Researcher: The target is methylglyoxal synthase.
Target sequence: MDKKKRIALIAHDRRKRDLLEWVSFNLGTLSKHELYATGTTGALLQEKLGLKVHRLKSGPLGGDQQIGAMIAEGKIDVLIFFWDPLEPQAHDVDVKALIRIATVYNIPVAITRSTADFLISSPLMNDVYEKIQIDYEEELERRIRKVVEGEEEET
Starting binder: GEDDEFLRALRKILKAFLRFYEEEGEDDDDDDFFFDDFSEFLAEFIEEFRDEFYELAGGNDERITDFIIAMAILFRILRERRR

A model of the two together, with the target as the first chain:
């Protein structure tokens, strides 16, 4: 990943204040990077901080899936996802799916404010980072590609 | 087995995605602009097929992950053929 990172910022409703405070505190570093956010989170960051943020759809309109898609295409380098553990059932499968995609593609992920502090303070945030590609990413894509190509031929 | 059930669900979601991609190409006078951005196209697909997408996922985050990856691959193939 390049020196200028593409950072996805997501917070569940009760975590949005925490994210806003974290972004505000780290504005000097974050302003050097490209920022992406779901619609309501992005609007909040732009309104309160004047921060340039690429706004995606809101969560109910597919914003989480957009971020997952961007990770799968190698268009997101870092995921900051302040997840609400006290709001269980409605979001559990989407949260797990997004974390799983980030894990498959081996990108840095922070789901707590403490982890985000450690991550943003790393010298690697401002340097080229040669992300190790895990072999099972290639195996998973190869398996899925066979299915995709088979379906296209039938059509 | 469970692999077979997953493959059937994956095939169903891919057929729906392909049909949606083809319909957007036929009914929309816009250029390839909407077809150049997978994440935006996926959001439109999910909005249209939300119930089917999550029904086929069956509460399984692994299926959601694999569906997104599969659709990313299909979208890339379809775009490369139009270019």
């Amino acid at each position: 990943m390049d020196k200028k990172k593409r950072i996805a910022l997501i917070a569940h409703d009760r975590r949005k204040r925490d994210l806003l405070e974290w972004v505000s505190f780290n504005l000097g570093t974050l302003s050097k990077h490209e920022l992406y956010a779901t619609g309501t989170t992005g609007a909040l960051l732009q309104e309160k901080l004047g921060l340039k943020v690429h706004r995606l759809k809101s969560g109910p309109l597919g914003g989480d899936q957009q971020i997952g898609a961007m990770i799968a295409e190698g268009k997101i380098d870092v995921l900051i996802f302040f997840w609400d553990p006290l709001e269980p059932q409605a979001h559990d499968v989407d949260v797990k799916a997004l974390i799983r995609i980030a894990t498959v593609y081996n990108i840095p992920v922070a789901i707590t404010r403490s982890t985000a502090d450690f991550l943003i303070s790393s010298p690697l945030m401002n340097d080229v980072y040669e992300k190790i590609q895990i072999d099972y990413e290639e195996e998973l894509e190869r398996r899925i590609r066979k299915v995709v190509e088979g379906e296209e031929e039938e059509t | 087995g469970e692999d077979d059930e997953f493959l059937r669900a994956l095939r169903k979601i891919l057929k729906a995605f392909l049909r949606f991609y083809e319909e957007e190409g036929e009914d929309d006078d816009d250029d390839d602009f909407f077809f150049d951005d997978f994440s935006e196209f996926l959001a439109e697909f999910i909005e249209e097929f939300r119930d089917e997408f999550y029904e086929l996922a069956g509460g399984n985050d692994e299926r959601i992950t694999d569906f997104i990856i599969a659709m990313a691959i299909l979208f890339r193939i379809l775009r490369e053929r139009r270019r």
Every structure here, and every verdict on binding, is inferred by computation; none of it has been measured. The first trial combines Y54N, T65A and I77Y. On helix 2, Y54 hydrogen-bonds to the target's Q65 and D94. On helix 3, T65 hydrogen-bonds to the backbone of the target's A97 and packs on R100 and I101, while I77 only grazes R145, V148 and E149. Is the set likely to be harmful to binding?

Modeller: No, the predicted effect is neutral, so the starting design stays the running best. N54 and Y77 hold no steady contact with the target, but A65 still packs on A97, R100 and I101. Binder I69 also gains the target's I101 and V104, which may offset the lost hydrogen bonds.

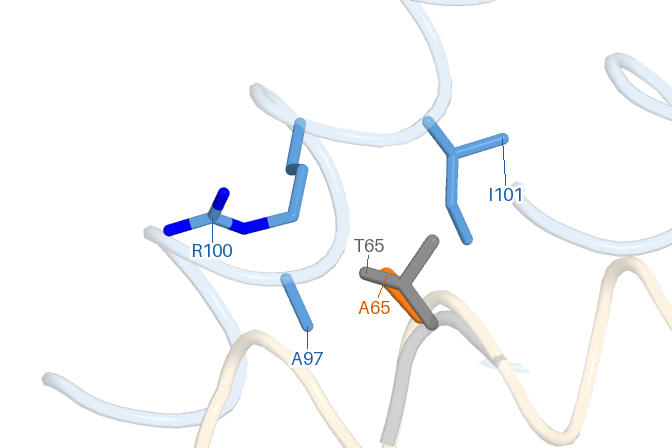
T65A beside the target's A97, R100 and I101, with the old side chain gray, the new one orange and the target's residues blue. In every panel, a dashed line is a polar contact in that particular model; a bond that most other predictions lack is treated as absent in the text.

Researcher: The next trial pairs E62D with T65I, both on helix 3. E62 packs on the target's R100, and T65 has the contacts already described. Are they tolerated without loss of affinity?

Modeller: No, a large loss of affinity is predicted, and neither mutation is kept. The model finds no dependable placement for this variant, so its new contacts can't be read. One possibility is that isoleucine, bulkier than threonine and unable to hydrogen-bond through its side chain, suits this spot poorly. The pair doesn't show which mutation matters more.

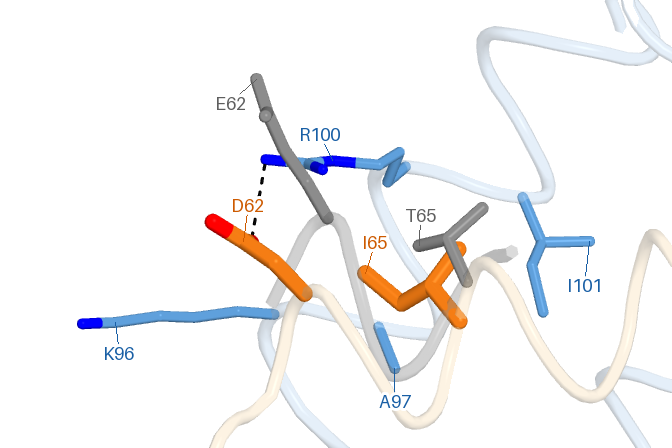
T65I and E62D near the target's K96, A97, R100 and I101.

Researcher: Now R11L and E47L. From helix 1, R11 forms a salt bridge with the target's E151; from helix 2, E47 forms one with K57. Does swapping both charges for leucine improve complementarity at the interface?

Modeller: No, binding is predicted to worsen, and the running best is unchanged. L11 packs on the target's V147, V148 and E151, and L47 on K57 and L61. So contact remains, but two charge pairs are gone, and the added greasy contact probably doesn't repay them.

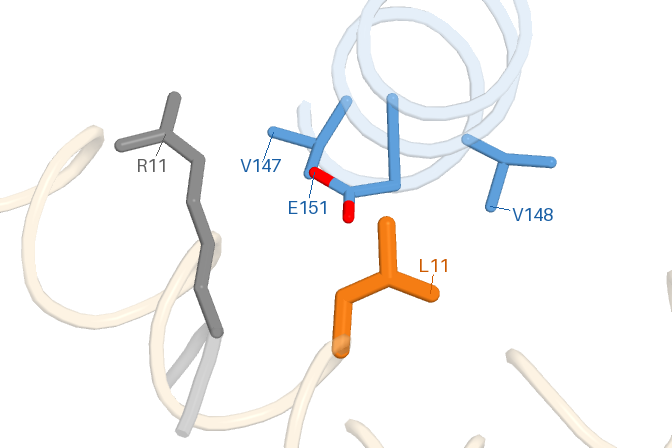
R11L against the target's V147, V148 and E151.

Researcher: Evaluate how S39L, E40Y and E47Y, all on helix 2, affect the binder compared with the running best. S39 packs on the target's Q66 and M70 and hydrogen-bonds to Q66 through its own backbone. E40 hardly meets Q66, and E47 pairs with K57.

Modeller: The variant probably underperforms the running best, which stands. L39 keeps all of S39's contacts and Y40 adds nothing, while Y47 packs on the target's L61 and no longer pairs with K57. That lost charge pair is a plausible cost, though three mutations came together. Nearby, F38 lets go of the target's E73 as F35 takes it up.

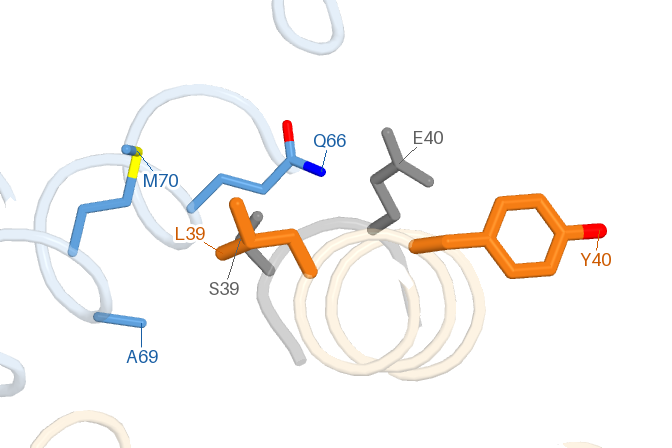
S39L and E40Y by the target's Q66, A69 and M70.

Researcher: Would the binder bind better or worse after R50E and E62D? R50, on helix 2, lies at the edge of the target's P60, and E62 packs on R100.

Modeller: Worse, by prediction, so neither is carried forward. D62 actually gains a salt bridge with the target's R100, and E50 touches P60 as lightly as R50 did. The local contacts don't explain the result. Elsewhere, S39 loses M70, L42 loses Q65 and A43 loses K57, which hints at a looser fit along helix 2.

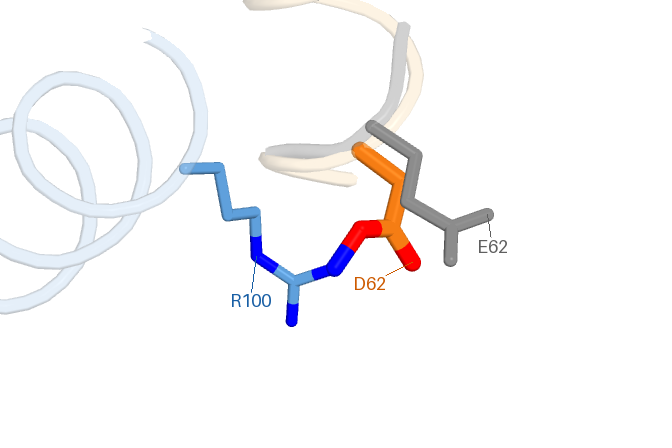
E62D facing the target's R100.

Researcher: The next trial makes D66Q, R76K and I77M, all on helix 3. D66 hardly meets the target's L140 and I144, R76 sits close to R145, which carries the same charge, and I77 skims R145, V148 and E149. Is this a worse binder than the running best?

Modeller: No, it is predicted to bind better, and it becomes the new running best with all three mutations. Q66 now packs on the target's L140 and I144, and M77 on V148 and E149, while K76 makes no steady contact. An uncharged side chain probably sits more easily than an acid beside L140 and I144, and long, flexible methionine appears to reach V148. The gain belongs to the trio, not to any one of them.

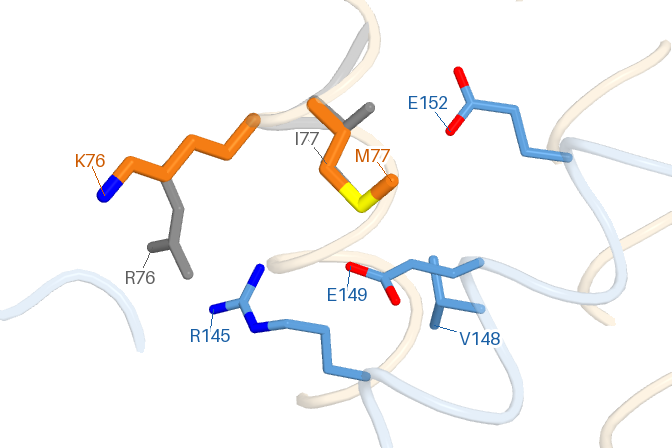
I77M and R76K near the target's R145, V148, E149 and E152.

Researcher: From that design, take F38Y, D61E and I68Q. F38, on helix 2, packs on the target's A69 and E73. On helix 3, D61 packs on V93, K96 and A97 and now also forms a salt bridge with R100, while I68 packs on Q65, A69 and I101. Are these mutations likely to be harmful?

Modeller: Yes, and the predicted harm is large, so the running best stays. Y38 keeps F38's contacts. E61 still packs on its neighbours and on the target's R100, but without the salt bridge, and Q68 keeps only I101. Placing a polar side chain where isoleucine packed is a likely part of the cost, though the three can't be separated.

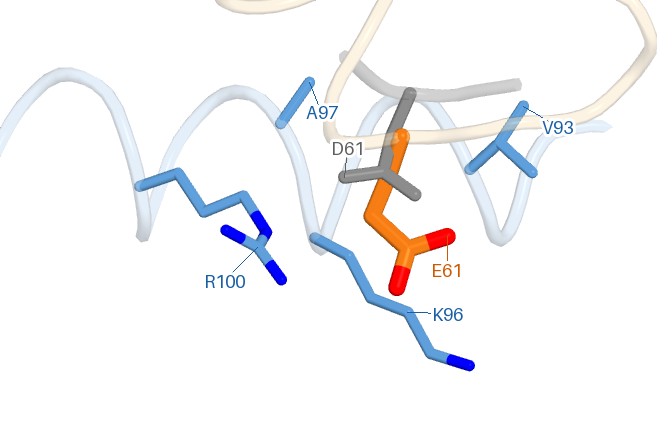
D61E among the target's V93, K96, A97 and R100.

Researcher: Are K15R and F38K tolerated without loss of affinity? K15, on helix 1, packs on the target's E151, and F38 is the aromatic on A69 and E73.

Modeller: No, affinity is predicted to drop, and both are set aside. R15 does form salt bridges with the target's E151 and E154. K38, however, only brushes E73 and K75 and gives up A69. Trading an aromatic ring for a charge near the target's own lysine probably outweighs the gain at R15, although the two were not tried apart.

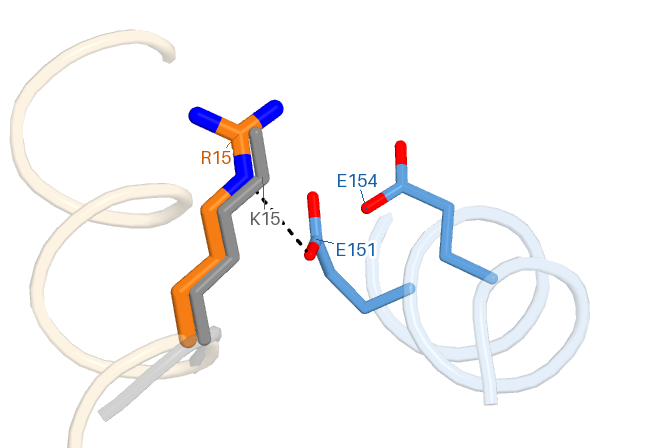
K15R reaching the target's E151 and E154.

Researcher: Next come L10Q on helix 1 and L74A on helix 3. L10 packs on the target's V147, and L74 on V148. Does the pair improve complementarity?

Modeller: No, predicted binding is unchanged, so the running best isn't replaced. Q10 hydrogen-bonds to the target's R143, and A74 barely reaches I144 and V148. Neighbouring leucines shift as well: L14 picks up I144 and V147, and L18 picks up V148. That rearrangement may make up for what the two leucines gave.

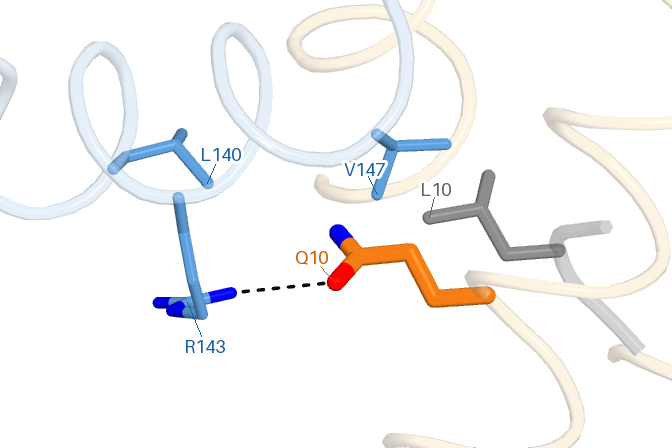
L10Q near the target's L140, R143 and V147.

Researcher: Evaluate S39A and A72M against the running best. S39 packs on the target's Q66 and M70 and has its backbone hydrogen bond to Q66. The binder's own A72, on helix 3, has no steady contact.

Modeller: The variant is predicted to outperform the running best and replaces it, with both mutations carried forward. A39 still packs on the target's Q66 and M70, though the backbone hydrogen bond no longer appears. M72 now packs on the target's A72 and E73. Filling an idle position with a larger, greasy side chain is the likelier source of the gain, but the pair was tried only together.

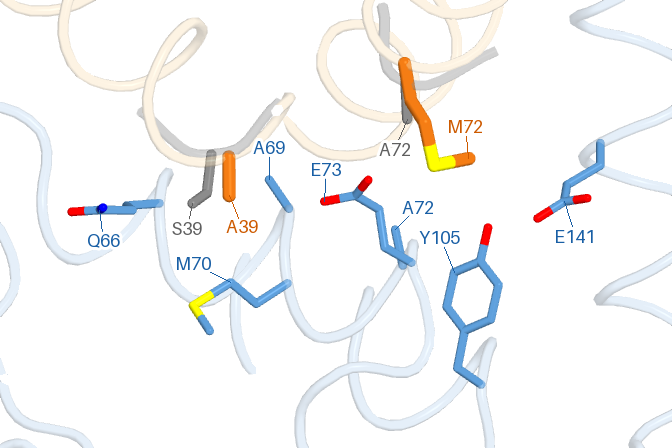
S39A and A72M with the target's Q66, A69, M70, A72, E73, Y105 and E141.

Researcher: On that design, would the binder bind better or worse after E47Q, R63K and A70S? E47 pairs with the target's K57. On helix 3, R63 has no steady contact and A70 lightly touches I144 and V148.

Modeller: Much worse, by prediction, and the running best holds. Q47 hydrogen-bonds to the backbone of the target's P60 and packs on G62, S70 packs on I144, and K63 stays idle. The whole binder shifts: E40 takes over the salt bridge with K57, while R50 and Y54 lose hydrogen bonds to P60 and Q65. Removing the charge at position 47 may contribute, but the trial doesn't isolate it.

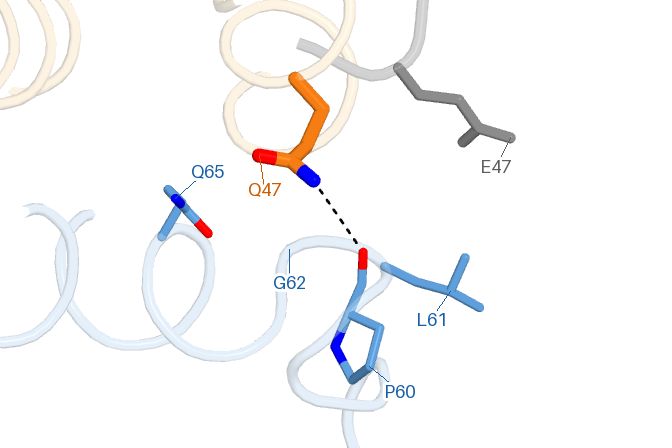
E47Q by the target's P60, L61, G62 and Q65, with the old binder laid onto the new pose.

Researcher: Consider K15L with D61E. In the running best, K15 has no steady contact, while D61 packs on the target's V93, K96 and A97 and pairs with R100. Is this a worse binder than the running best?

Modeller: Yes, it is predicted to bind far worse, and it is dropped. L15 hardly meets the target's V148. E61 keeps only V93, the binder shifts, and F38 comes away from A69 and E73. The extra length of glutamate probably doesn't suit the place where aspartate fits, though K15L changed at the same time.

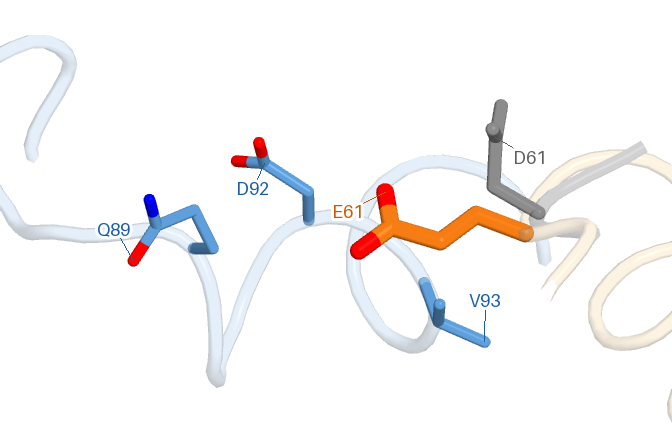
D61E near the target's Q89, D92 and V93, with the old binder laid onto the new pose.

Researcher: Are F35I and T65I likely to be harmful? F35, in the loop before helix 2, has no steady contact. T65 hydrogen-bonds to the backbone of the target's A97 and packs on R100 and I101.

Modeller: Yes, strongly so by prediction, and the running best remains. I65 packs on the target's V93, K96, A97 and R100 but loses the hydrogen bond and I101, while I35 only grazes K75. The binder shifts, and F38 loses A69. Isoleucine's extra bulk at position 65 is a reasonable suspect, since the smaller A65 left the prediction level in its own trial.

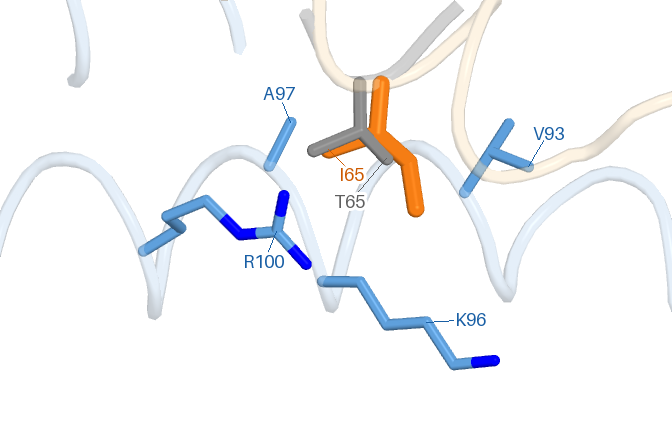
T65I by the target's V93, K96, A97 and R100, with the old binder laid onto the new pose.

Researcher: Now D37Q, A39V and E47Q. D37, in the loop, sits near the target's E73, a like charge. A39 packs on Q66 and M70, and E47 pairs with K57. Is the set tolerated?

Modeller: No, a large loss of affinity is predicted, and nothing is carried forward. The model can't place this variant reliably, so there are no new contacts to interpret. Losing the negative charge that faces the target's K57 may again play a part, but easing the repulsion at D37 evidently doesn't rescue the set.

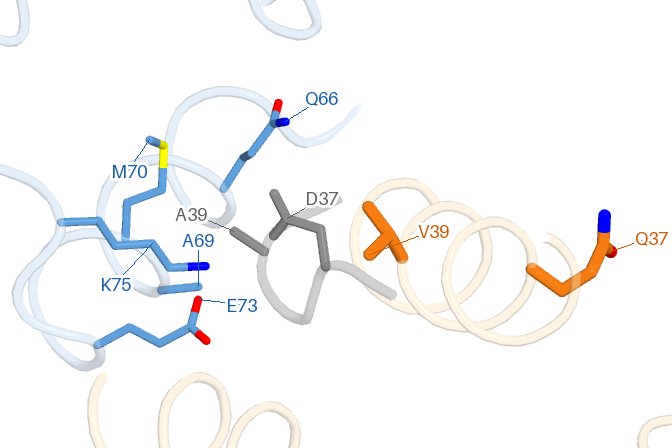
A39V and D37Q near the target's Q66, A69, M70, E73 and K75, with the variant laid onto the earlier design's pose.

Researcher: Do E40I, I46V and I68L improve complementarity? On helix 2, E40 barely meets the target's Q66 and I46 packs on Q65. I68 packs on Q65, A69 and I101.

Modeller: No, binding is predicted to worsen greatly, so the running best stays. I40 and V46 have no steady contact, and L68 only skims the target's Q65. R11 also loses its salt bridge with E151. Leucine is as greasy as isoleucine, so side-chain shape may matter at position 68, with the other two mutations as possible contributors.

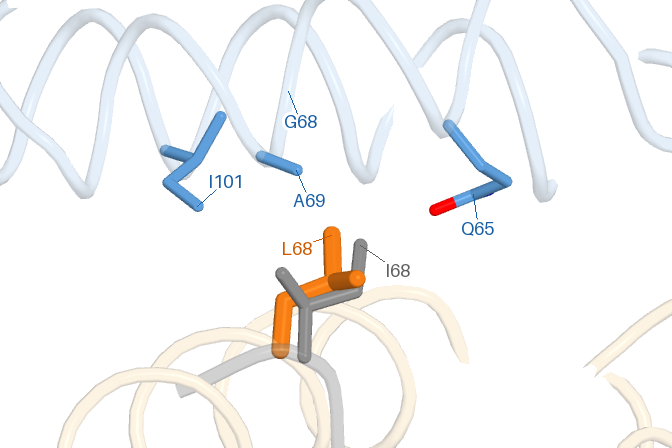
I68L beside the target's Q65, G68, A69 and I101.

Researcher: Evaluate A43N, E44W and I68T against the running best. On helix 2, A43 packs on the target's K57 and Q66, and E44 packs on and pairs with K57. I68 is in its usual place.

Modeller: The variant probably underperforms by a wide margin and is not kept. N43 hydrogen-bonds to the backbone of the target's L61, W44 finds no steady contact, and T68 keeps only I101. The binder shifts. A lost charge pair and a smaller, more polar side chain at position 68 both plausibly hurt, in unknown proportion.

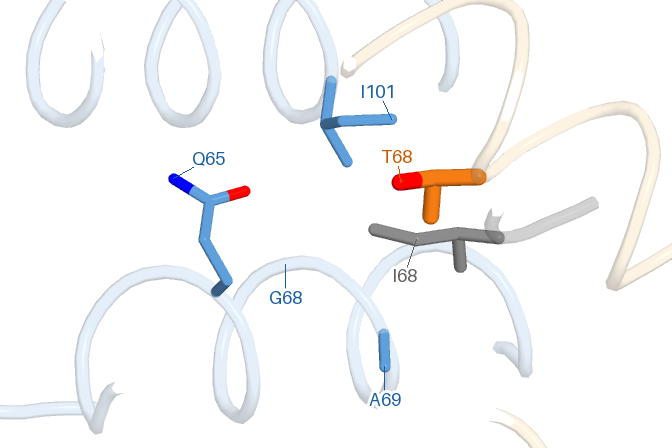
I68T beside the target's Q65, G68, A69 and I101.

Researcher: Which design ends up as the overall best?

Modeller: The one carrying D66Q, R76K, I77M, S39A and A72M, predicted to bind far better than the start.
Final binder: GEDDEFLRALRKILKAFLRFYEEEGEDDDDDDFFFDDFAEFLAEFIEEFRDEFYELAGGNDERITQFIIAMMILFKMLRERRR

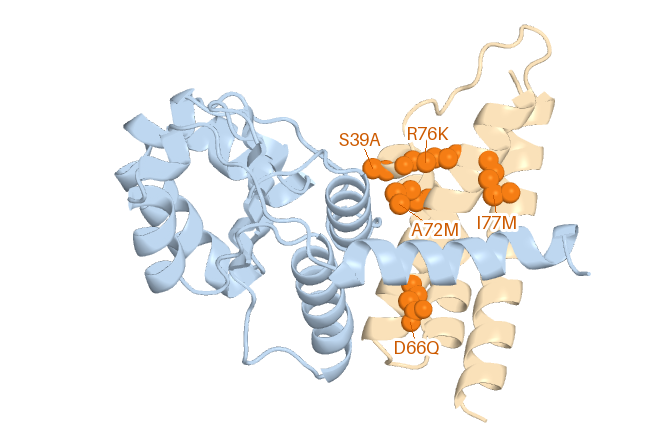
The whole final complex, target pale blue and binder pale orange, with the side chains that differ from the start as orange spheres.

Researcher: What, then, does this target want from a binder?

Modeller: The predictions favor a greasy helix 3 with polar partners at its edges. I68 should stay isoleucine: glutamine, leucine and threonine each came with a large predicted loss, always in company. I69 and I73 pack around the target's I144 and were never varied. Methionine at 72 and 77 and glutamine at 66 belong to the improved sets. Position 65 seems to accept threonine or alanine but not isoleucine, and D61 seems better left as aspartate, beside the target's R100.

On helix 2, acids at 44 and 47 suit the target's K57; every set that replaced either one fell. F38 looks best as an aromatic on A69 and E73, with phenylalanine the safest choice, and position 39 does well small. On helix 1, R11 pairs with E151, while L10 has some freedom. What to avoid is bulk at 65, polarity at 68 and the loss of the acids facing K57. Since all these mutations were tried in groups, each lesson is a leaning, not a proof.